Biochemist: The target is a gamma-glutamylcyclotransferase AIG2-like domain-containing protein from a Deltaproteobacteria bacterium.

Target sequence: MAERHPQDGDWIAFYGSLMRGQDGLGGLGIGDRLRFAGPCVLTGELYGRGHYPGLRHGDGRVAGELFALLDARVIETLDEFEGFDRNRPRDSLYLREYLPLALPENTSAWVYVYNYVPDAADRIPSGDWRAHLEARGTATK

Starting minibinder: MSRFELAKLEKELAKILPELTRELERILEKKSGGKSSRKERQRIFEQKVAYIKAKLRQVKRRILKSNYSSSDISSILEDLYEELKRDIEKLAR

In silico complex, binder last:
Amino acid sequence: MAERHPQDGDWIAFYGSLMRGQDGLGGLGIGDRLRFAGPCVLTGELYGRGHYPGLRHGDGRVAGELFALLDARVIETLDEFEGFDRNRPRDSLYLREYLPLALPENTSAWVYVYNYVPDAADRIPSGDWRAHLEARGTATK
Amino acid sequence: MSRFELAKLEKELAKILPELTRELERILEKKSGGKSSRKERQRIFEQKVAYIKAKLRQVKRRILKSNYSSSDISSILEDLYEELKRDIEKLAR
Repeated sequence: MAERHPQDGDWIAFYGSLMRGQDGLGGLGIGDRLRFAGPCVLTGELYGRGHYPGLRHGDGRVAGELFALLDARVIETLDEFEGFDRNRPRDSLYLREYLPLALPENTSAWVYVYNYVPDAADRIPSGDWRAHLEARGTATK
Repeated sequence: MSRFELAKLEKELAKILPELTRELERILEKKSGGKSSRKERQRIFEQKVAYIKAKLRQVKRRILKSNYSSSDISSILEDLYEELKRDIEKLAR
């Protein structure tokens, strides 16, 4: 079966640095190549990795944001940022996968899935990276 | 440094250790048919991994205390990777 490739109009879901208000889309210079479509919910388990999160497969819920790829070539910039190398997937920091979302129903999107083995103690039980950062900002002061 | 810039730096650093560890394992496994024992190869592995980790922490601290541009940071990380790789490759001689 042929592997799906990113195309203009495809959905992509972000749950970390590339969500709105997190500076990632601006920092990469790609904000005009994506269109925000609303919040989403991913199926999986969220872990903290210092200043970035990783989603692993699992039964949890992870808060995310859904975007349309207006220009699918932006995937090249995203893959570089996430450390996904399609020719060396076992060495990649994240894998880019096309996955069904928990919400909205009947919707699939590109998702960067964390490929390294995290420490169980780094689990973020809420599945909400934005809320996690807000709590950390208060607690670390 | 912004939170996004810190995340980007941390992602780039996170890739270095596993890649060099795999290369180190490959080099030490080639020596398994030679003169070195399994225990000696394990000792060397652990020593080099500890050294790599220390260098990554050192370079991270240097970057965090400075006002380097993104291109400067990329160059620093490339130089670090090549330095550590050359150090590992000396074991193959």

Structural biologist: The structures and binding effects are all predicted, not measured, and may be mistaken.

Biochemist: What happens with K to T at binder position 8 and E to K at position 10?

Structural biologist: That mutant ranks far worse. Originally, K8 rests against target F81 and E10 hydrogen-bonds to target H51. The mutant cannot be placed reliably, so its contacts are unknown.

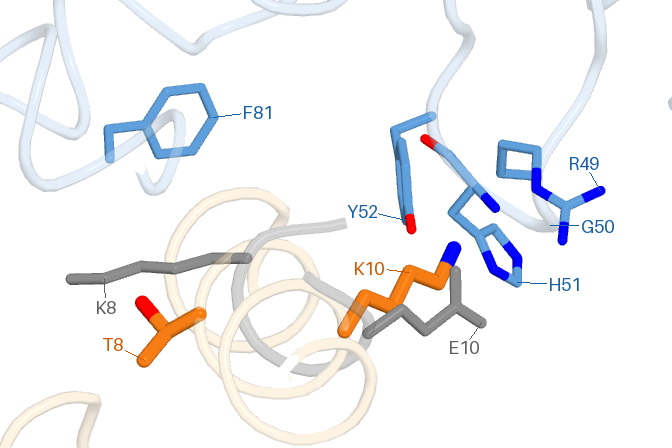
K to T at position 8 and E to K at position 10, overlaid on the earlier pose, with old side chains gray, new ones orange, and target residues, including H51 and F81, blue. These views use one predicted model apiece and draw its polar contacts as dashes; some don't hold up in repeat predictions, and the text doesn't count them.

Biochemist: And F to L at position 4 with E to Y at position 10?

Structural biologist: Binding is predicted to weaken greatly. F4 normally covers target D23, G24, G27, L28 and F81. Both that patch and the bonds to target H51 may suffer, but no dependable pose emerges.

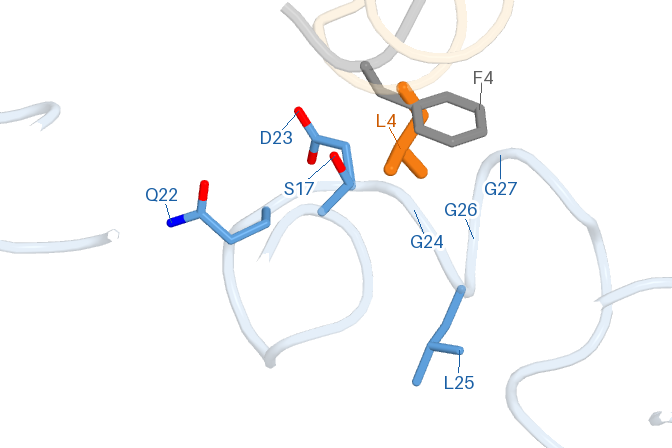
F to L at position 4, overlaid on the earlier pose near target D23, G24 and G27.

Biochemist: What about A to S at position 7 and P to S at position 18?

Structural biologist: They are predicted to be strongly deleterious. A7 touched target H51, and P18 target Y116. The serines hydrogen-bond to those same partners, and S7 also to target S17. Perhaps those bonds don't repay the cost of stripping water from the hydroxyls.

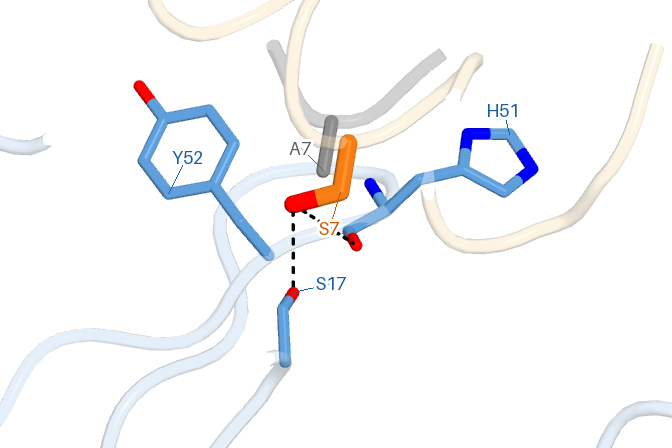
A to S at position 7, with target S17, H51 and Y52.

Biochemist: R to K at position 3, with E to H at position 10?

Structural biologist: This mutant is much less likely to bind, by the model. R3 lay against target L133, and histidine may not reproduce E10's bonds to target H51. With the placement uncertain, neither substitution can be singled out.

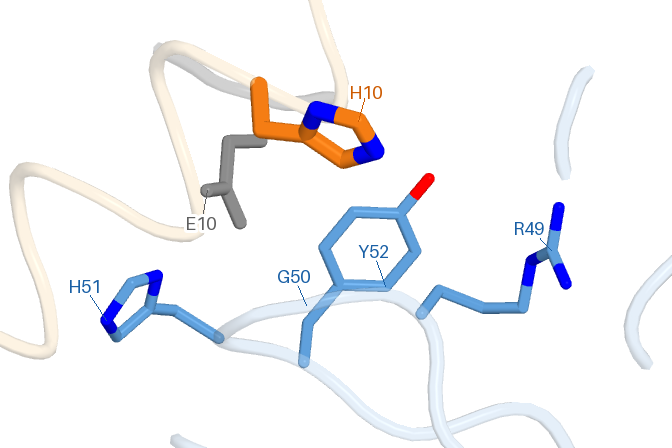
E to H at position 10, overlaid on the earlier pose near target H51 and Y52.

Biochemist: How about A to I at position 7 and E to Q at position 19?

Structural biologist: The pair ranks better and is carried forward. I7 reaches beyond target H51 to Y52 and F81, plausibly filling space among the rings. E19 only grazed target R88, whereas Q19 hydrogen-bonds to target D91's backbone. Binder R3 also trades target L133 for a salt bridge with D23. Either substitution could be responsible.

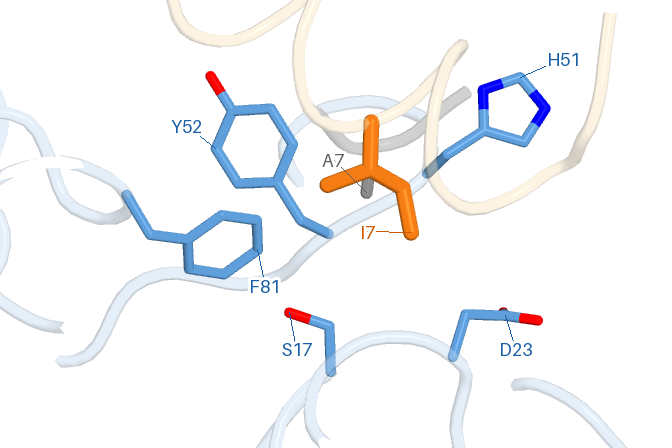
A to I at position 7, with target H51, Y52 and F81.

Biochemist: And L to F at position 17?

Structural biologist: It ranks worse than the best design so far. Neither side chain touches the target steadily, so the contacts don't explain it.

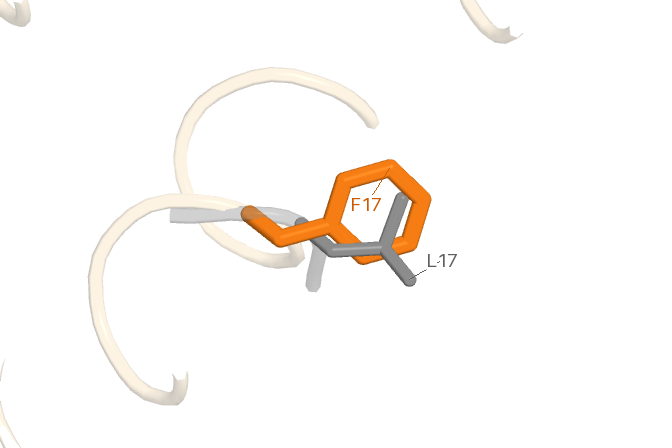
L to F at position 17, with no target residue near enough to draw.

Biochemist: What do R to M at position 3 and P to Y at position 18 do?

Structural biologist: They are predicted to strengthen binding, and both are kept. M3 gives up the salt bridge but lies against target D23 and H51. Y18 retains proline's contact with target Y116, adds L93, and hydrogen-bonds to R49 and Y114. Broader packing at either site may help.

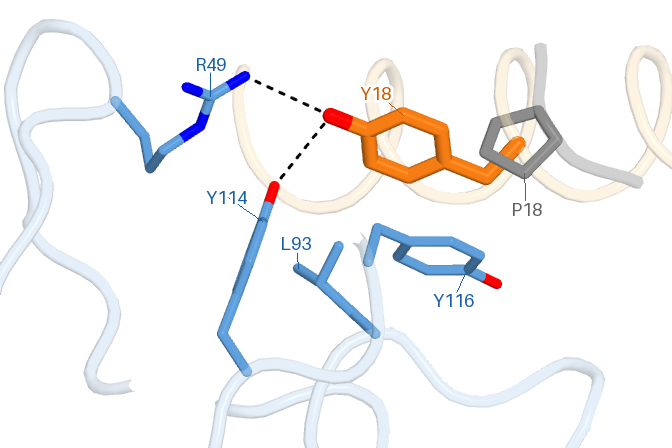
P to Y at position 18, with target R49, L93, Y114 and Y116.

Biochemist: What about E to K at position 10 alone?

Structural biologist: It ranks far worse. Lysine still hydrogen-bonds to target H51 but no longer nestles against it, and binder Y18 loses its bonds to target R49 and Y114. The histidine seems to prefer a carboxylate partner.

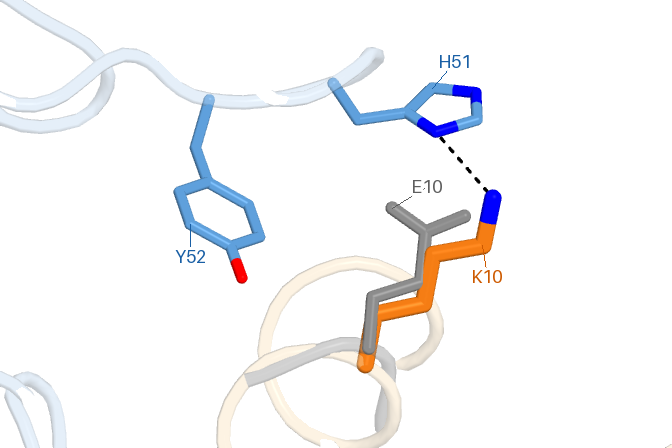
E to K at position 10, with target H51 and Y52.

Biochemist: And Y to S at position 18?

Structural biologist: Predicted binding weakens sharply. Serine merely brushes target S92, losing tyrosine's hydrogen bonds and its packing with target L93 and Y116. That probably leaves a hydrophobic patch uncovered.

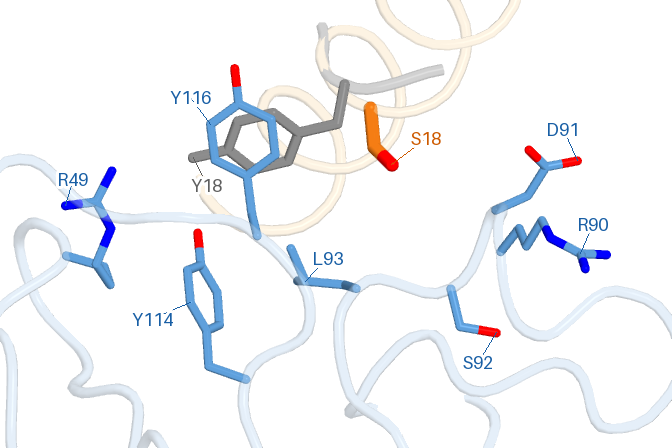
Y to S at position 18, with target S92, L93 and Y116.

Biochemist: K to G at position 11, together with A to L at position 14?

Structural biologist: The model finds this mutant far less likely to bind, and cannot settle its position. Glycine removes the side chain that salt-bridged target E82 and lay along Y52 and L93. Leucine might also crowd those last two, which A14 just skimmed.

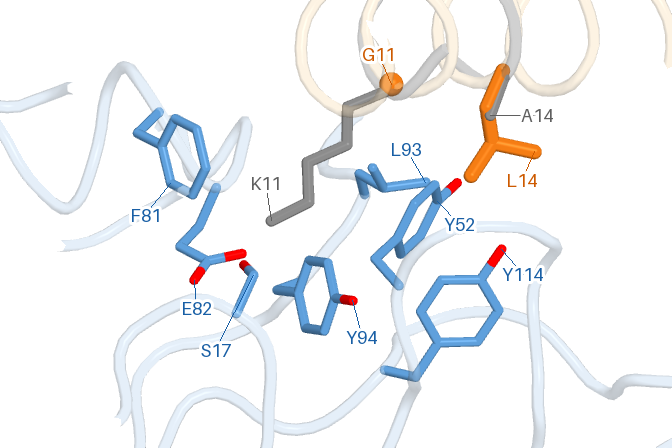
K to G at position 11 and A to L at position 14, overlaid on the earlier pose near target Y52, E82 and L93.

Biochemist: How does I to L at position 7 fare?

Structural biologist: It is predicted to be deleterious. Leucine keeps target H51 and Y52 but loses F81, suggesting that isoleucine's branching fits this aromatic cluster better.

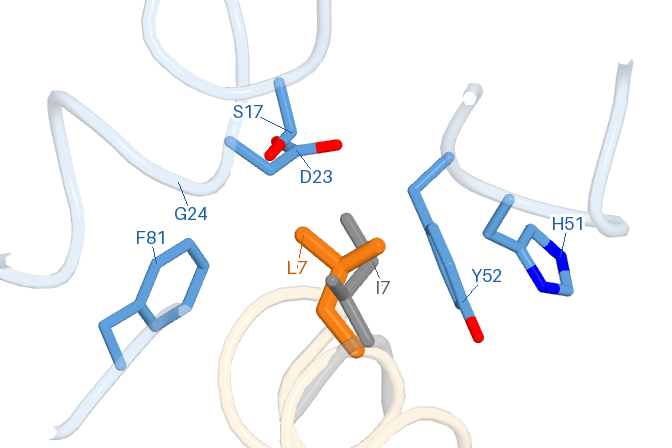
I to L at position 7, with target H51, Y52 and F81.

Biochemist: And E to Q at position 10 with R to M at position 22?

Structural biologist: Together they rank far worse. Q10 bonds to target H51's backbone instead of its side chain, while M22 stays against target R90 but loses the salt bridge to D91. Either missing charge could matter.

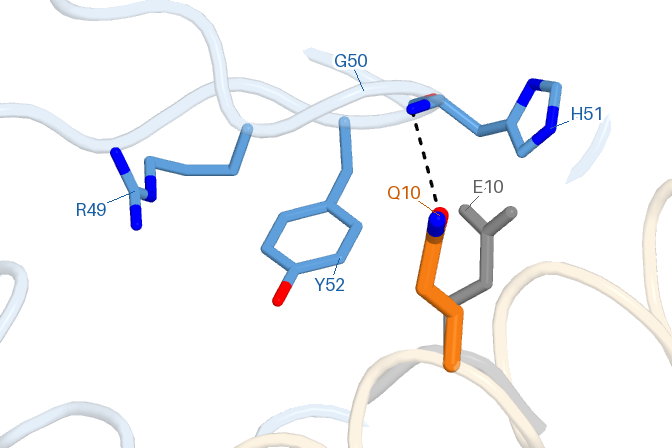
E to Q at position 10, with target H51 and Y52.

Biochemist: What about Y to V at position 18?

Structural biologist: It is predicted to be beneficial, giving a new best design so far. Valine sits against target D91, L93 and Y116, while binder A14 now meets target L93, and binder L17 and T21 meet target Y116. A compact hydrophobic group may let the helix settle closer, outweighing tyrosine's lost hydrogen bonds.

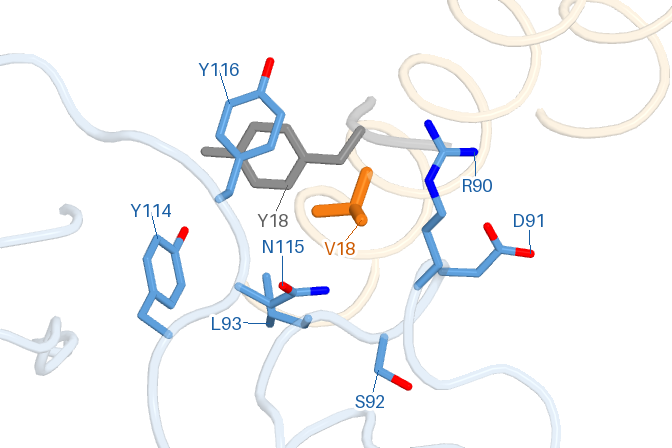
Y to V at position 18, with target D91, L93 and Y116.

Biochemist: F to L at position 4, with Q to Y at position 19?

Structural biologist: That is predicted to weaken binding substantially. L4 loses target G24, and binder M3 loses target D23. Where Q19 only grazed target D91, Y19 leans on it and hydrogen-bonds to target R88. Removing the F4 ring may be the cost, though it isn't isolated.

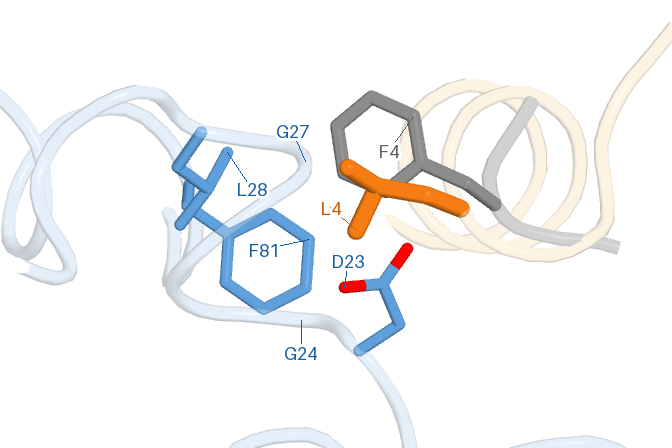
F to L at position 4, with target G24, G27, L28 and F81.

Biochemist: And A to W at position 14?

Structural biologist: The mutant ranks far worse. Tryptophan keeps target L93 and adds R49, but binder L17 and T21 leave target Y116, and binder R22 loses its bond to target N115. Its bulk may prop the helix away.

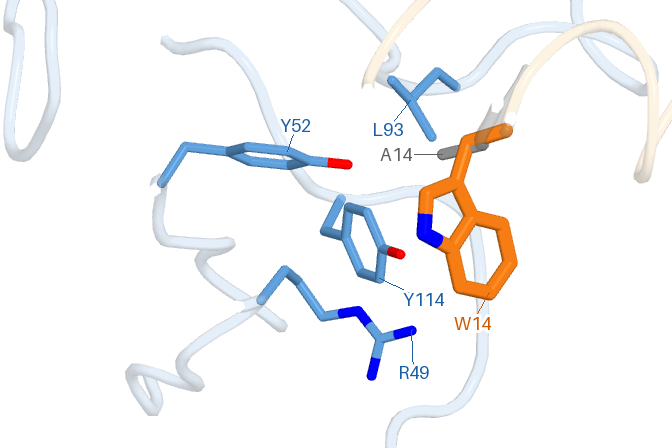
A to W at position 14, with target R49, Y52 and L93.

Biochemist: What does R to M at position 22 do alone?

Structural biologist: It is predicted to be highly deleterious. Methionine still touches target R90 but cannot make arginine's hydrogen bonds to the backbones of target R90 and N115. Binder E25 also loses a salt bridge with target R90. These interactions apparently outweigh repulsion between the two arginines.

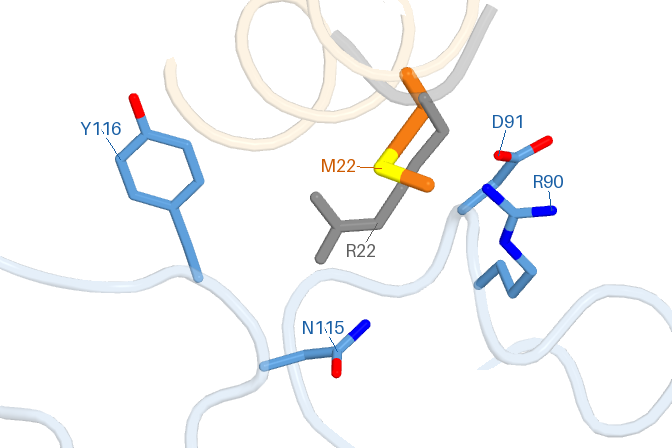
R to M at position 22, with target R90, D91 and N115.

Biochemist: How about A to G at position 14?

Structural biologist: This one ranks better and is kept. Glycine scarcely reaches target L93, which alanine touched, but binder E10 gains contact with target G50, and binder K53 salt-bridges target D119. Although glycine usually destabilizes helices, removing the methyl may allow a closer fit.

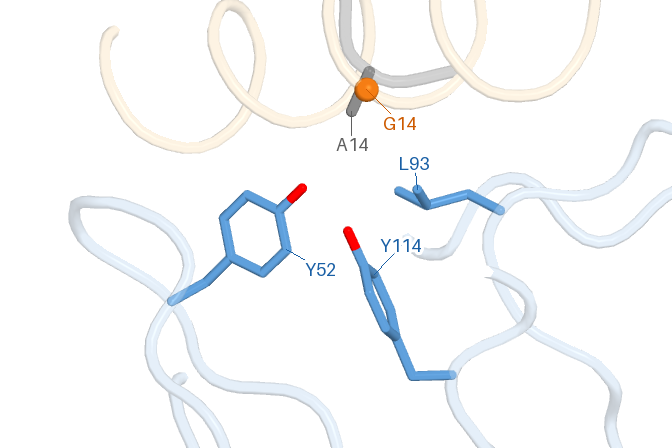
A to G at position 14, with target Y52, L93 and Y114.

Biochemist: And K to A at position 11 with E to R at position 25?

Structural biologist: By the model, binding becomes much less likely, with no trustworthy pose. Alanine cannot replace K11's salt bridge to target E82 or its reach across Y52, F81 and L93. E25 lay near target R90, so arginine there might add repulsion.

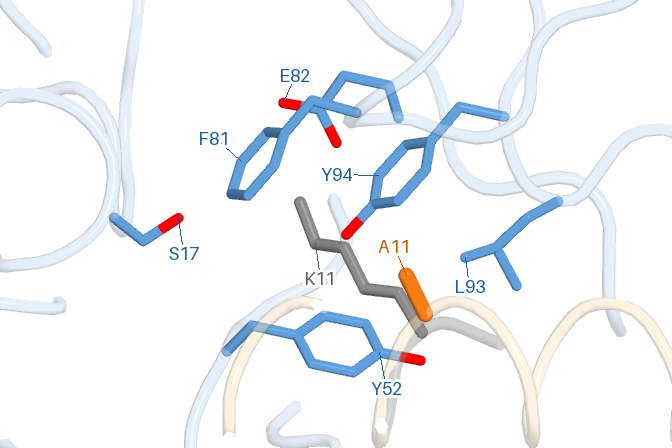
K to A at position 11, overlaid on the earlier pose near target Y52, F81, E82 and L93.

Biochemist: Which design is best overall?

Structural biologist: The one carrying M3, I7, G14, V18 and Q19. It ranks far better than the start, with a confidently predicted interface.

Final sequence: MSMFELIKLEKELGKILVQLTRELERILEKKSGGKSSRKERQRIFEQKVAYIKAKLRQVKRRILKSNYSSSDISSILEDLYEELKRDIEKLAR

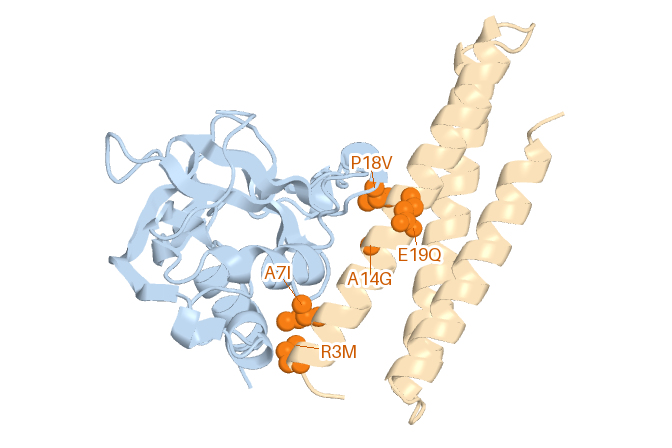
The final complex, with the target pale blue, the binder pale orange, and side chains that differ from the start as orange spheres.

Biochemist: So what does this target want from a binder?

Structural biologist: The predictions favor one closely seated helix, with K53 on the second helix reaching target D119. Hydrophobic M3, F4 and I7 cover the region around target D23, H51 and F81, with isoleucine preferred over leucine at position 7. Farther along, they favor glycine at position 14 and a compact hydrophobic residue at position 18, against target L93 and Y116.

They also favor keeping three charged binder residues: E10 for target H51, K11 for target E82, and R22 for the backbones of target R90 and N115. The evidence for M3, F4, K11 and Q19 comes only from paired substitutions.

For predicted binding, avoid reversing the charge at position 10, bulk at 14, phenylalanine at 17, serine at 18 and methionine at 22. A new hydrogen bond or local contact seems to count for less than the fit of the whole helix.